# Editing a nanobody against a GrlR family regulatory protein

The target was a GrlR family regulatory protein from Falsirhodobacter.

Target sequence: MIEGLYHAHFSTDKDQGDGVAYLQDGKLHGGDSAMYYRGTYSVDGDRFEADLEVGCHTENTPITSITGAEVARHKISGTVDGEKVVCKAQTDQSPSVELDLVLTPIA

Starting nanobody, numbered sequentially along the chain: QVQLVESGGGLVQPRGSLRLSCAASGFSISIYFVSWYRQAPGKEREMVSTITTNGGSTNYSDSVKGRFTISRDNAKNTVYLHMNSLKPEDTAVYYCNAKAPGMEPWGQGTQVTVSS

Predicted complex (target, then binder):
Amino acid sequence: MIEGLYHAHFSTDKDQGDGVAYLQDGKLHGGDSAMYYRGTYSVDGDRFEADLEVGCHTENTPITSITGAEVARHKISGTVDGEKVVCKAQTDQSPSVELDLVLTPIA
Amino acid sequence: QVQLVESGGGLVQPRGSLRLSCAASGFSISIYFVSWYRQAPGKEREMVSTITTNGGSTNYSDSVKGRFTISRDNAKNTVYLHMNSLKPEDTAVYYCNAKAPGMEPWGQGTQVTVSS
């Protein structure tokens, strides 16, 4: 799996959106216009797994303390398919709702 | 189609109460952080309250702490704002906004007017 900057495409059966993520040394950092993502990933063969903290960054009242920050945790599992990673993500708080994720390297 | 629809606004006397609803249609609200914002005439939109995806954590602006309560019912695809001890300065259009990775729908707003 190539390390570096990725386009992140999120989708459900009804909605879709895009963000960016940087993956290096087992760490993932990324975001979009409203949310940040950070956490860890691992790759074993073609199996991709990640555990992400997802929170808001554009609110009037600051979410400023990591120990007091309001976040959702996403568990991600997927398969490396060529240079892309095709994944599903579930929140710990709503595990029956899946979010599709495709990571595509940005040159 | 993805929509958020606010309801429950209206005219209320000071120290009164209202319950606002934010109902999602066309998608599941369960994966979204939901926030209430308000905008009074001539002022910038400000955050009022935020609730996480499963209601485990809530946050409130200082101006509403102790008076307003945010809650969610994912089975009904709805988020609520319970407003108590209302003051004339709470008069505003109230908007709900939902956030998930890459996705941020907004409602069209509901008017709350607290008479003086």

Nothing was assayed; all structures and effects on binding are computed predictions.

## 1. Ile31Tyr/Thr53Ser

As a variant of the starting nanobody, Ile31Tyr/Thr53Ser was predicted to be a weaker binder. Ile31 in CDR1 had rested against target Val97, and Thr53 in CDR2 had hydrogen-bonded to target Gln93. The variant could not be placed reliably. Tyrosine may have been too bulky, but the paired edits left the cause open.

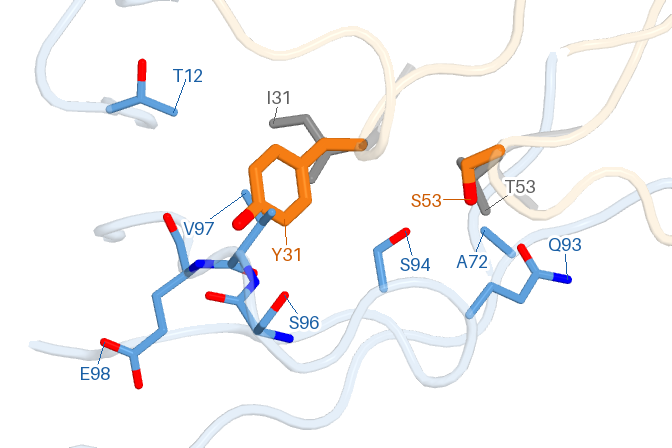
Ile31Tyr/Thr53Ser overlaid on the earlier pose near target Gln93 and Val97, with old side chains gray, new ones orange and target residues blue. Only one of the repeated predictions is pictured each time, with dashes for its possible hydrogen bonds; the discussion ignores those that don't recur across predictions.

## 2. Ser57Thr

Bearing Ser57Thr, the nanobody was modelled to bind with about the same strength. This CDR2 residue exchanged contact with target Glu70 for contact with neighbouring Ala69. The extra methyl group apparently bought nothing, and the starting design remained the current lead.

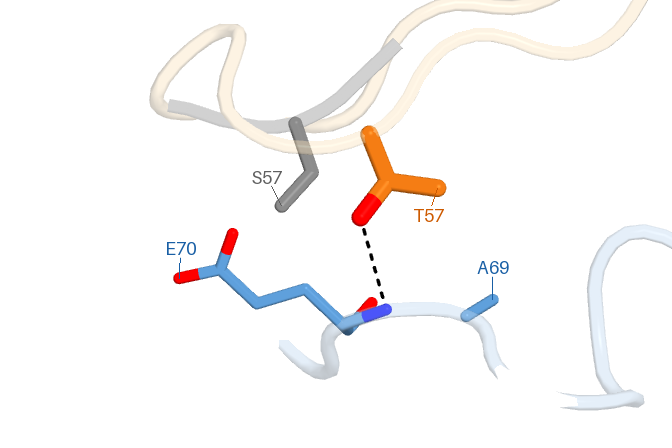
Ser57Thr beside target Ala69 and Glu70.

## 3. Tyr32Ile

Tyr32Ile was compared with the current lead, and its predicted binding was worse. The CDR1 tyrosine had hydrogen-bonded to target Asp15, and no dependable pose emerged without it. Isoleucine lacks both the hydroxyl and the aromatic ring, so either loss could have mattered.

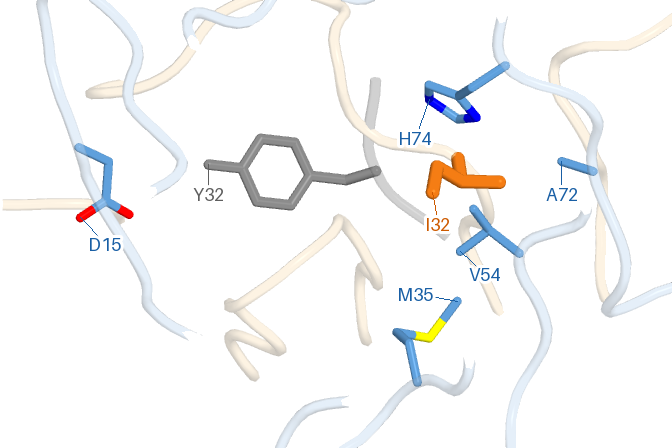
Tyr32Ile with target Asp15, Met35 and His74.

## 4. Lys99Val

Lys99Val behaved in the model as a compromised binder. Lys99 in CDR3 had lain against target Ala34 and Met35, whereas the valine variant had no trustworthy placement. A short, branched side chain probably could not match lysine's reach, and it also removed a positive charge facing an acidic target.

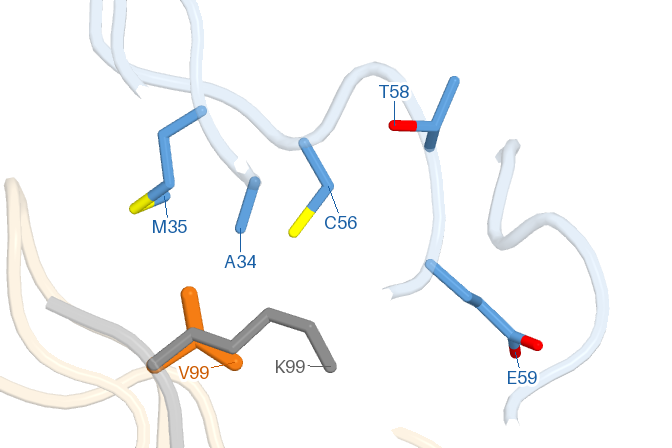
Lys99Val with target Ala34, Met35 and Glu59.

## 5. Ser57Gly

With Ser57Gly, predicted binding improved, and this design became the current lead. Serine had leaned on target Glu70; glycine only grazed Ala69 and Glu70. Elsewhere, binder Pro101 gained target His74, while binder Phe33 lost target Cys56. Since the local contact diminished, the benefit may have come from backbone freedom that let the nanobody settle differently.

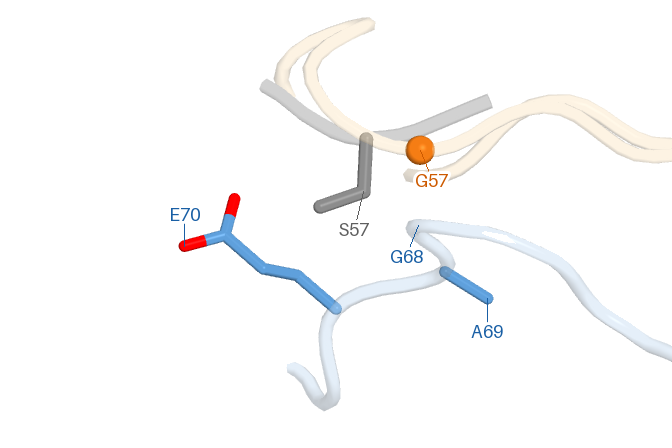
Ser57Gly beside target Gly68, Ala69 and Glu70.

## 6. Thr53Tyr/Thr58Asp

There was reason to expect weaker binding from Thr53Tyr/Thr58Asp. In the current lead's CDR2, Thr53 only brushed target Ala72 and Gln93, and Thr58 had no stable partner. The variant's pose was uncertain, and those sparse contacts did not explain the loss.

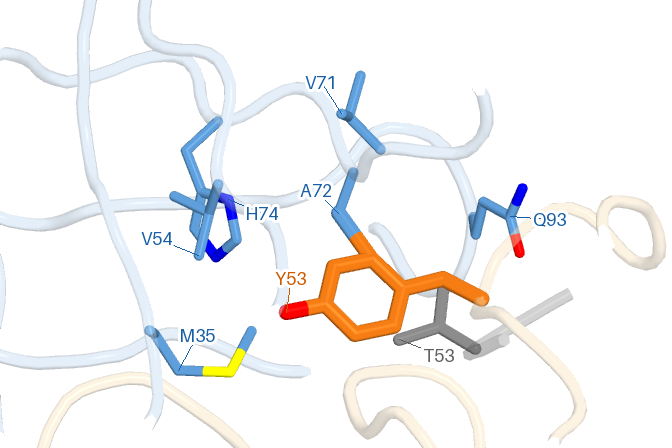
Thr53Tyr near target Ala72, His74 and Gln93.

## 7. Ser30Ile/Thr50Asn

Relative to the current lead, Ser30Ile/Thr50Asn was a weaker binder by prediction. In CDR1, Ser30's hydrogen bond to target Ser94 gave way to isoleucine packing against Val97. In CDR2, Thr50 had made no lasting contact, and asparagine just reached target Glu59. The lost hydrogen bond was a plausible cost, though neither edit was tested alone.

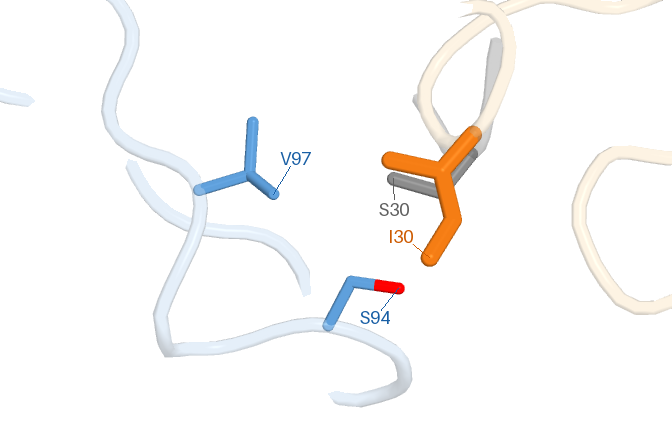
Ser30Ile with target Ser94 and Val97.

## 8. Gly102Met

Carrying Gly102Met, the nanobody was predicted to bind far less strongly. The backbone of Gly102 in CDR3 had hydrogen-bonded to target Asp32, and the variant found no convincing pose. That close approach probably left no room for a side chain, or required a backbone shape that favors glycine.

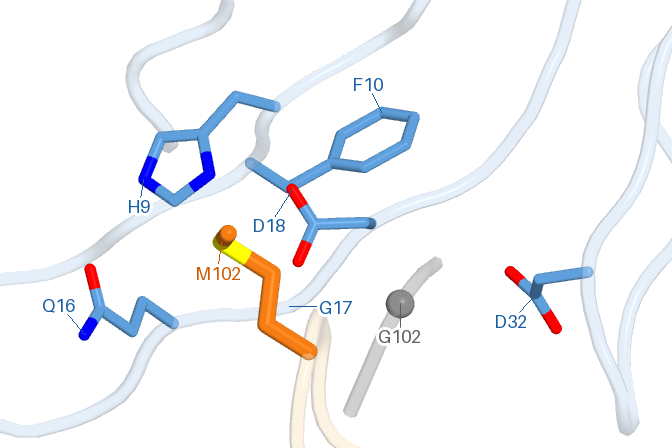
Gly102Met overlaid on the earlier pose near target Phe10, Gly17 and Asp32.

## 9. Gly26Asn/Asn59Phe

The computed binding of Gly26Asn/Asn59Phe was judged roughly equivalent, and neither edit was kept. Position 26 in CDR1 skimmed target Lys14 before and after. In CDR2, Asn59 had lightly touched target Ile63 and Ile66, while phenylalanine lay against Pro62, Ile63 and Ser65. Binder Tyr32 lost its hydrogen bond to target Asp15, perhaps offsetting the added packing.

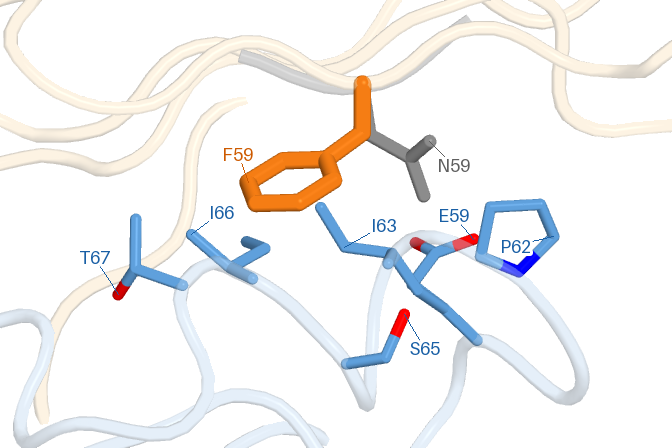
Asn59Phe against target Pro62, Ile63 and Ser65.

## 10. Phe33Asn/Met103Asn

Phe33Asn/Met103Asn came out of the modelling as a severely compromised binder. Phe33 in CDR1 had covered target Met35, Val71 and Ala72, and Met103 in CDR3 had lain along target Asp15 and Gln16. No reliable complex was obtained. Replacing both greasy side chains with small amides likely sacrificed much buried surface.

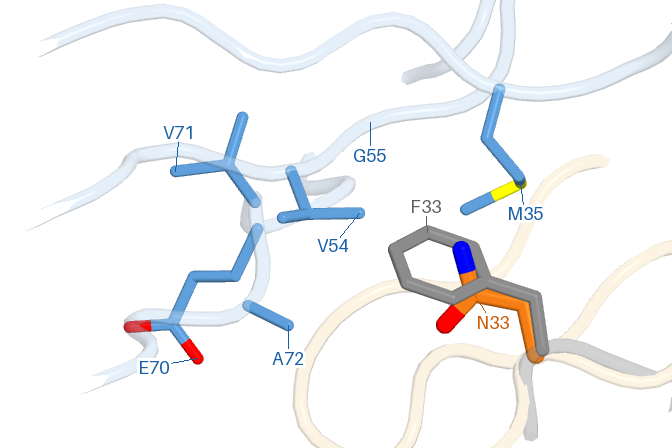
Phe33Asn overlaid on the earlier pose near target Met35, Val71 and Ala72.

## 11. Met103Phe

With Met103Phe, predicted binding deteriorated against the current lead. Methionine had fitted against target Asp15 and Gln16, but the phenylalanine variant could not be positioned with confidence. Hydrophobicity alone was evidently insufficient; a rigid ring may have suited this strand less well than a flexible chain.

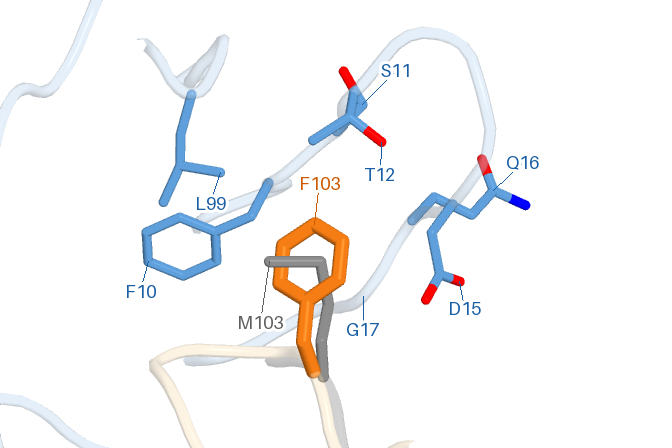
Met103Phe near target Asp15, Gln16 and Gly17.

## 12. Phe33His/Thr52Lys

Phe33His/Thr52Lys was expected to make binding much weaker. Phe33 had sat on target Met35, Val71 and Ala72, and Thr52 in CDR2 against target Glu70; the variant had no credible pose. Histidine may have been too polar for that patch, or lysine too long despite the nearby acid.

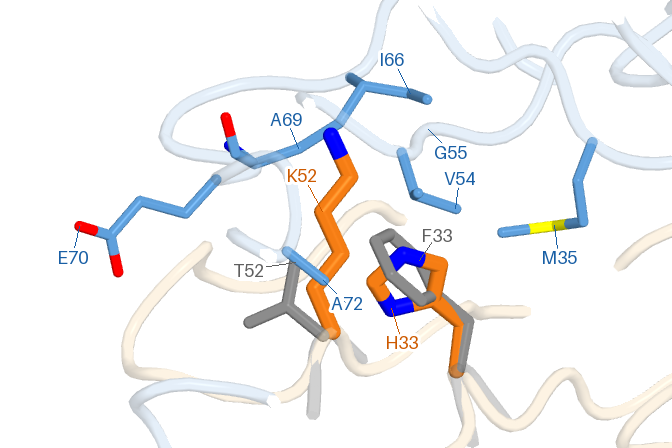
Phe33His/Thr52Lys overlaid on the earlier pose near target Met35, Glu70 and Ala72.

## 13. Thr53Asp/Met103Leu

Thr53Asp/Met103Leu was a stronger binder in the prediction and became the current lead. Position 53 stayed peripheral, grazing target Ala72 and Thr91 instead of Ala72 and Gln93. Leucine preserved methionine's contacts with target Asp15 and Gln16.

Elsewhere, binder Gly56 formed a backbone hydrogen bond with target Thr67, binder Thr58 met target Ile66, and binder Pro101 reached target Leu99. Better overall seating seemed likely, though neither edit could be credited alone. Tyr32's bond to target Asp15 disappeared, suggesting it was dispensable.

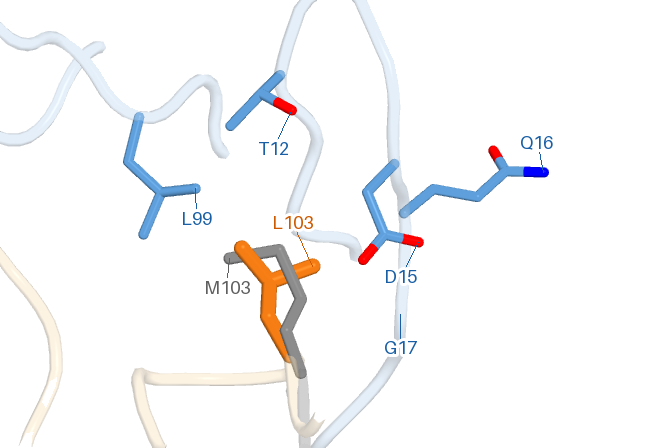
Met103Leu beside target Asp15, Gln16 and Leu99.

## 14. Thr50Ile/Leu103Ile

Bearing Thr50Ile/Leu103Ile, the nanobody was computed to bind less strongly. Thr50 had by now acquired a hydrogen bond to target Glu59; isoleucine, unable to donate one from its side chain, contacted Cys56 instead. Ile103 retained target Asp15 and Gln16.

The pose shifted, bringing framework Met47 onto target Ile63 but parting binder Ser28, Ser30 and Ile31 from target Val97, Ser94 and Thr91, respectively. That loosening of CDR1 probably contributed.

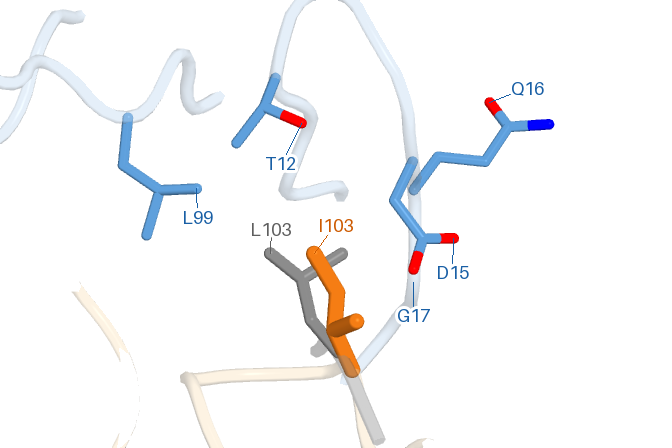
Leu103Ile beside target Asp15 and Gln16.

## 15. Ile31Met/Thr50His

Against the current lead, the modelled binding of Ile31Met/Thr50His was far worse. Ile31 had nestled against target Thr91 and Val97, and Thr50 had bonded to target Glu59. The variant's placement was unreliable. Both replacements reach farther and may have crowded sites suited to compact, branched residues.

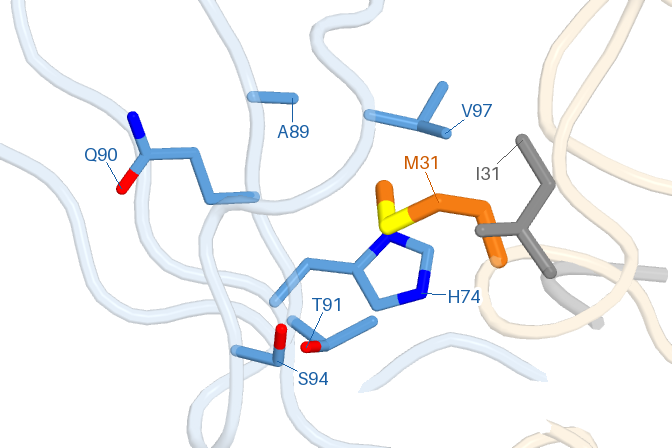
Ile31Met near target Thr91 and Val97.

## 16. Asn54Gly/Glu104Asn

Asn54Gly/Glu104Asn behaved computationally as a greatly improved binder and became the current lead. In CDR2, Asn54's contact with target Gln93 dwindled with glycine. Position 104 in CDR3 only brushed target Ser33 and Ala34 either way.

Binder Ser30 gained a backbone hydrogen bond to target Ser94, and Thr52 bonded to the backbone of target Ala69. Against that, binder Gly56 lost its backbone bonds to target Ile66 and Thr67, Phe33 lost target Gly55, and Asp53 approached the like-charged target Asp92. Glycine may have relaxed the loop, or removing glutamate may have eased repulsion from the acidic target; the contacts alone did not explain so large a gain.

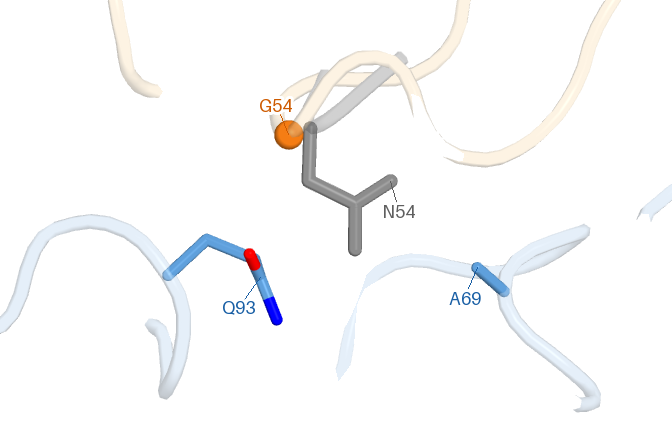
Asn54Gly near target Ala69 and Gln93.

## 17. Asn59Val/Leu103Trp

With Asn59Val/Leu103Trp, predicted binding fell sharply, and no dependable pose remained. Binder Asn59 had come to hydrogen-bond with target Glu59 and the Thr61 backbone while resting on Thr61 and Ile63. Valine could not supply those side-chain bonds, and tryptophan was probably too large for leucine's place against target Asp15 and Gln16.

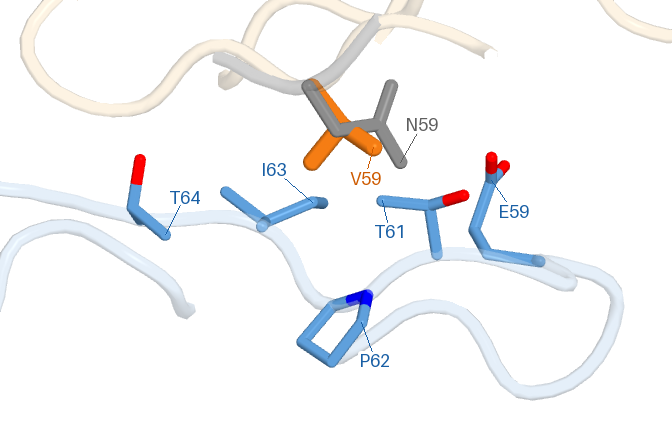
Asn59Val overlaid on the earlier pose near target Glu59, Thr61 and Ile63.

## 18. Ser28Tyr/Leu103Ile

There was reason to expect much weaker binding from Ser28Tyr/Leu103Ile. Ser28 in CDR1 had sat against target Val97, and Leu103 against Asp15 and Gln16. The variant could not be placed convincingly. Tyrosine may have crowded the edge, although Leu103Ile, present in an earlier weakened design too, was also suspect.

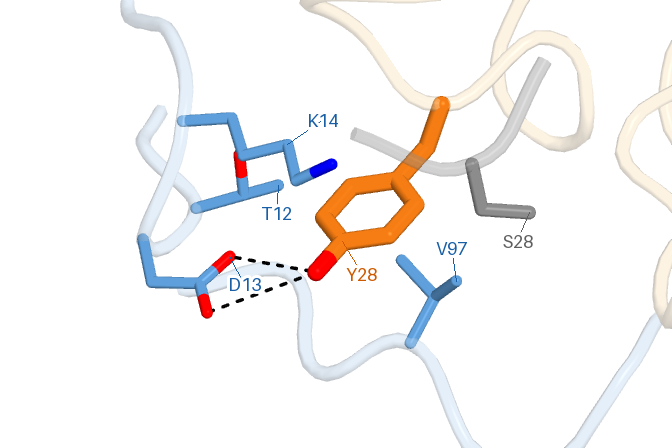
Ser28Tyr near target Lys14 and Val97.

## 19. Gly57Arg/Thr58Leu

As a variant of the current lead, Gly57Arg/Thr58Leu was predicted to bind more weakly. Gly57 had skimmed target Ile63, Thr64, Ser65 and Ala69, while arginine found no steady partner. Binder Thr58's backbone bonds to target Thr64 gave way to leucine packing against Thr61 and Glu70.

Binder Phe33 gained target Gly55 and Glu70 but lost Ile63. Ser30's backbone bond to target Ser94 and Thr50's bond to target Glu59 also vanished. The new packing apparently failed to repay these losses.

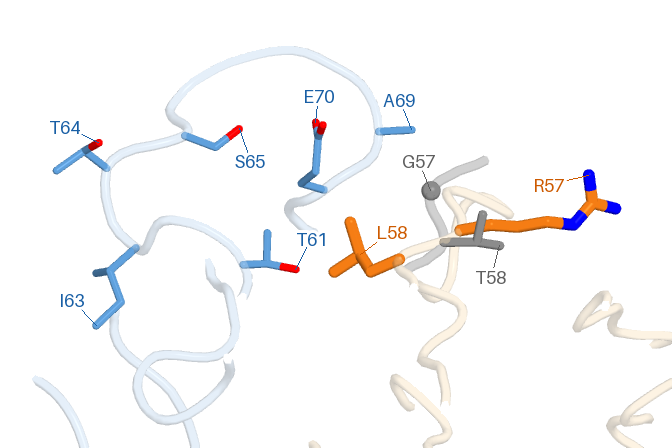
Gly57Arg/Thr58Leu near target Thr61, Thr64 and Glu70.

## What the predictions favor

Design 16 was the best overall, carrying Thr53Asp/Asn54Gly/Ser57Gly/Met103Leu/Glu104Asn. Its interface was modelled confidently, and its predicted binding far exceeded that of the start.

Final sequence: QVQLVESGGGLVQPRGSLRLSCAASGFSISIYFVSWYRQAPGKEREMVSTITDGGGGTNYSDSVKGRFTISRDNAKNTVYLHMNSLKPEDTAVYYCNAKAPGLNPWGQGTQVTVSS

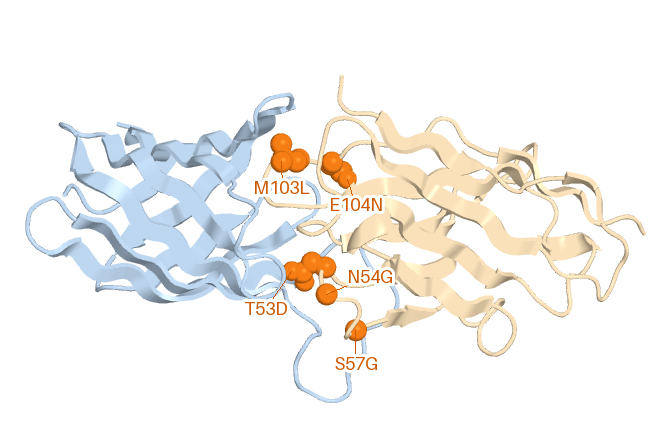
The final complex, with the target pale blue, the nanobody pale orange and side chains differing from the start as orange spheres.

The predictions favored a hydrophobic core, with binder Phe33 on target Met35, Cys56, Ile63, Val71 and Ala72, and Pro101 on target Phe10, Tyr37, Val54, His74 and Leu99, although Pro101 was never varied. Nearby, they favored glycine at 102 for backbone bonding to target Asp32, lysine at 99 for packing and a salt bridge with target Glu59, and leucine at 103 against target Asp15 and Gln16.

Around that core, compact residues were preferred. Binder Thr50 and Asn59 hydrogen-bonded to target Glu59, Thr52 to Ala69, Thr58 to Thr64 and Ser30 to Ser94, while Ile31 covered target Thr91 and Val97. Glycine suited binder position 57 and, alongside a neutral 104, position 54.

The predictions argued against aromatics at 103, a side chain at 102 and shortening Tyr32 or Lys99 to branched aliphatic residues. On the less certain evidence of paired edits, they also disfavored polar replacements for Phe33, bulk at 28 or 31, and trading the rim's hydrogen bonds for hydrophobic contact.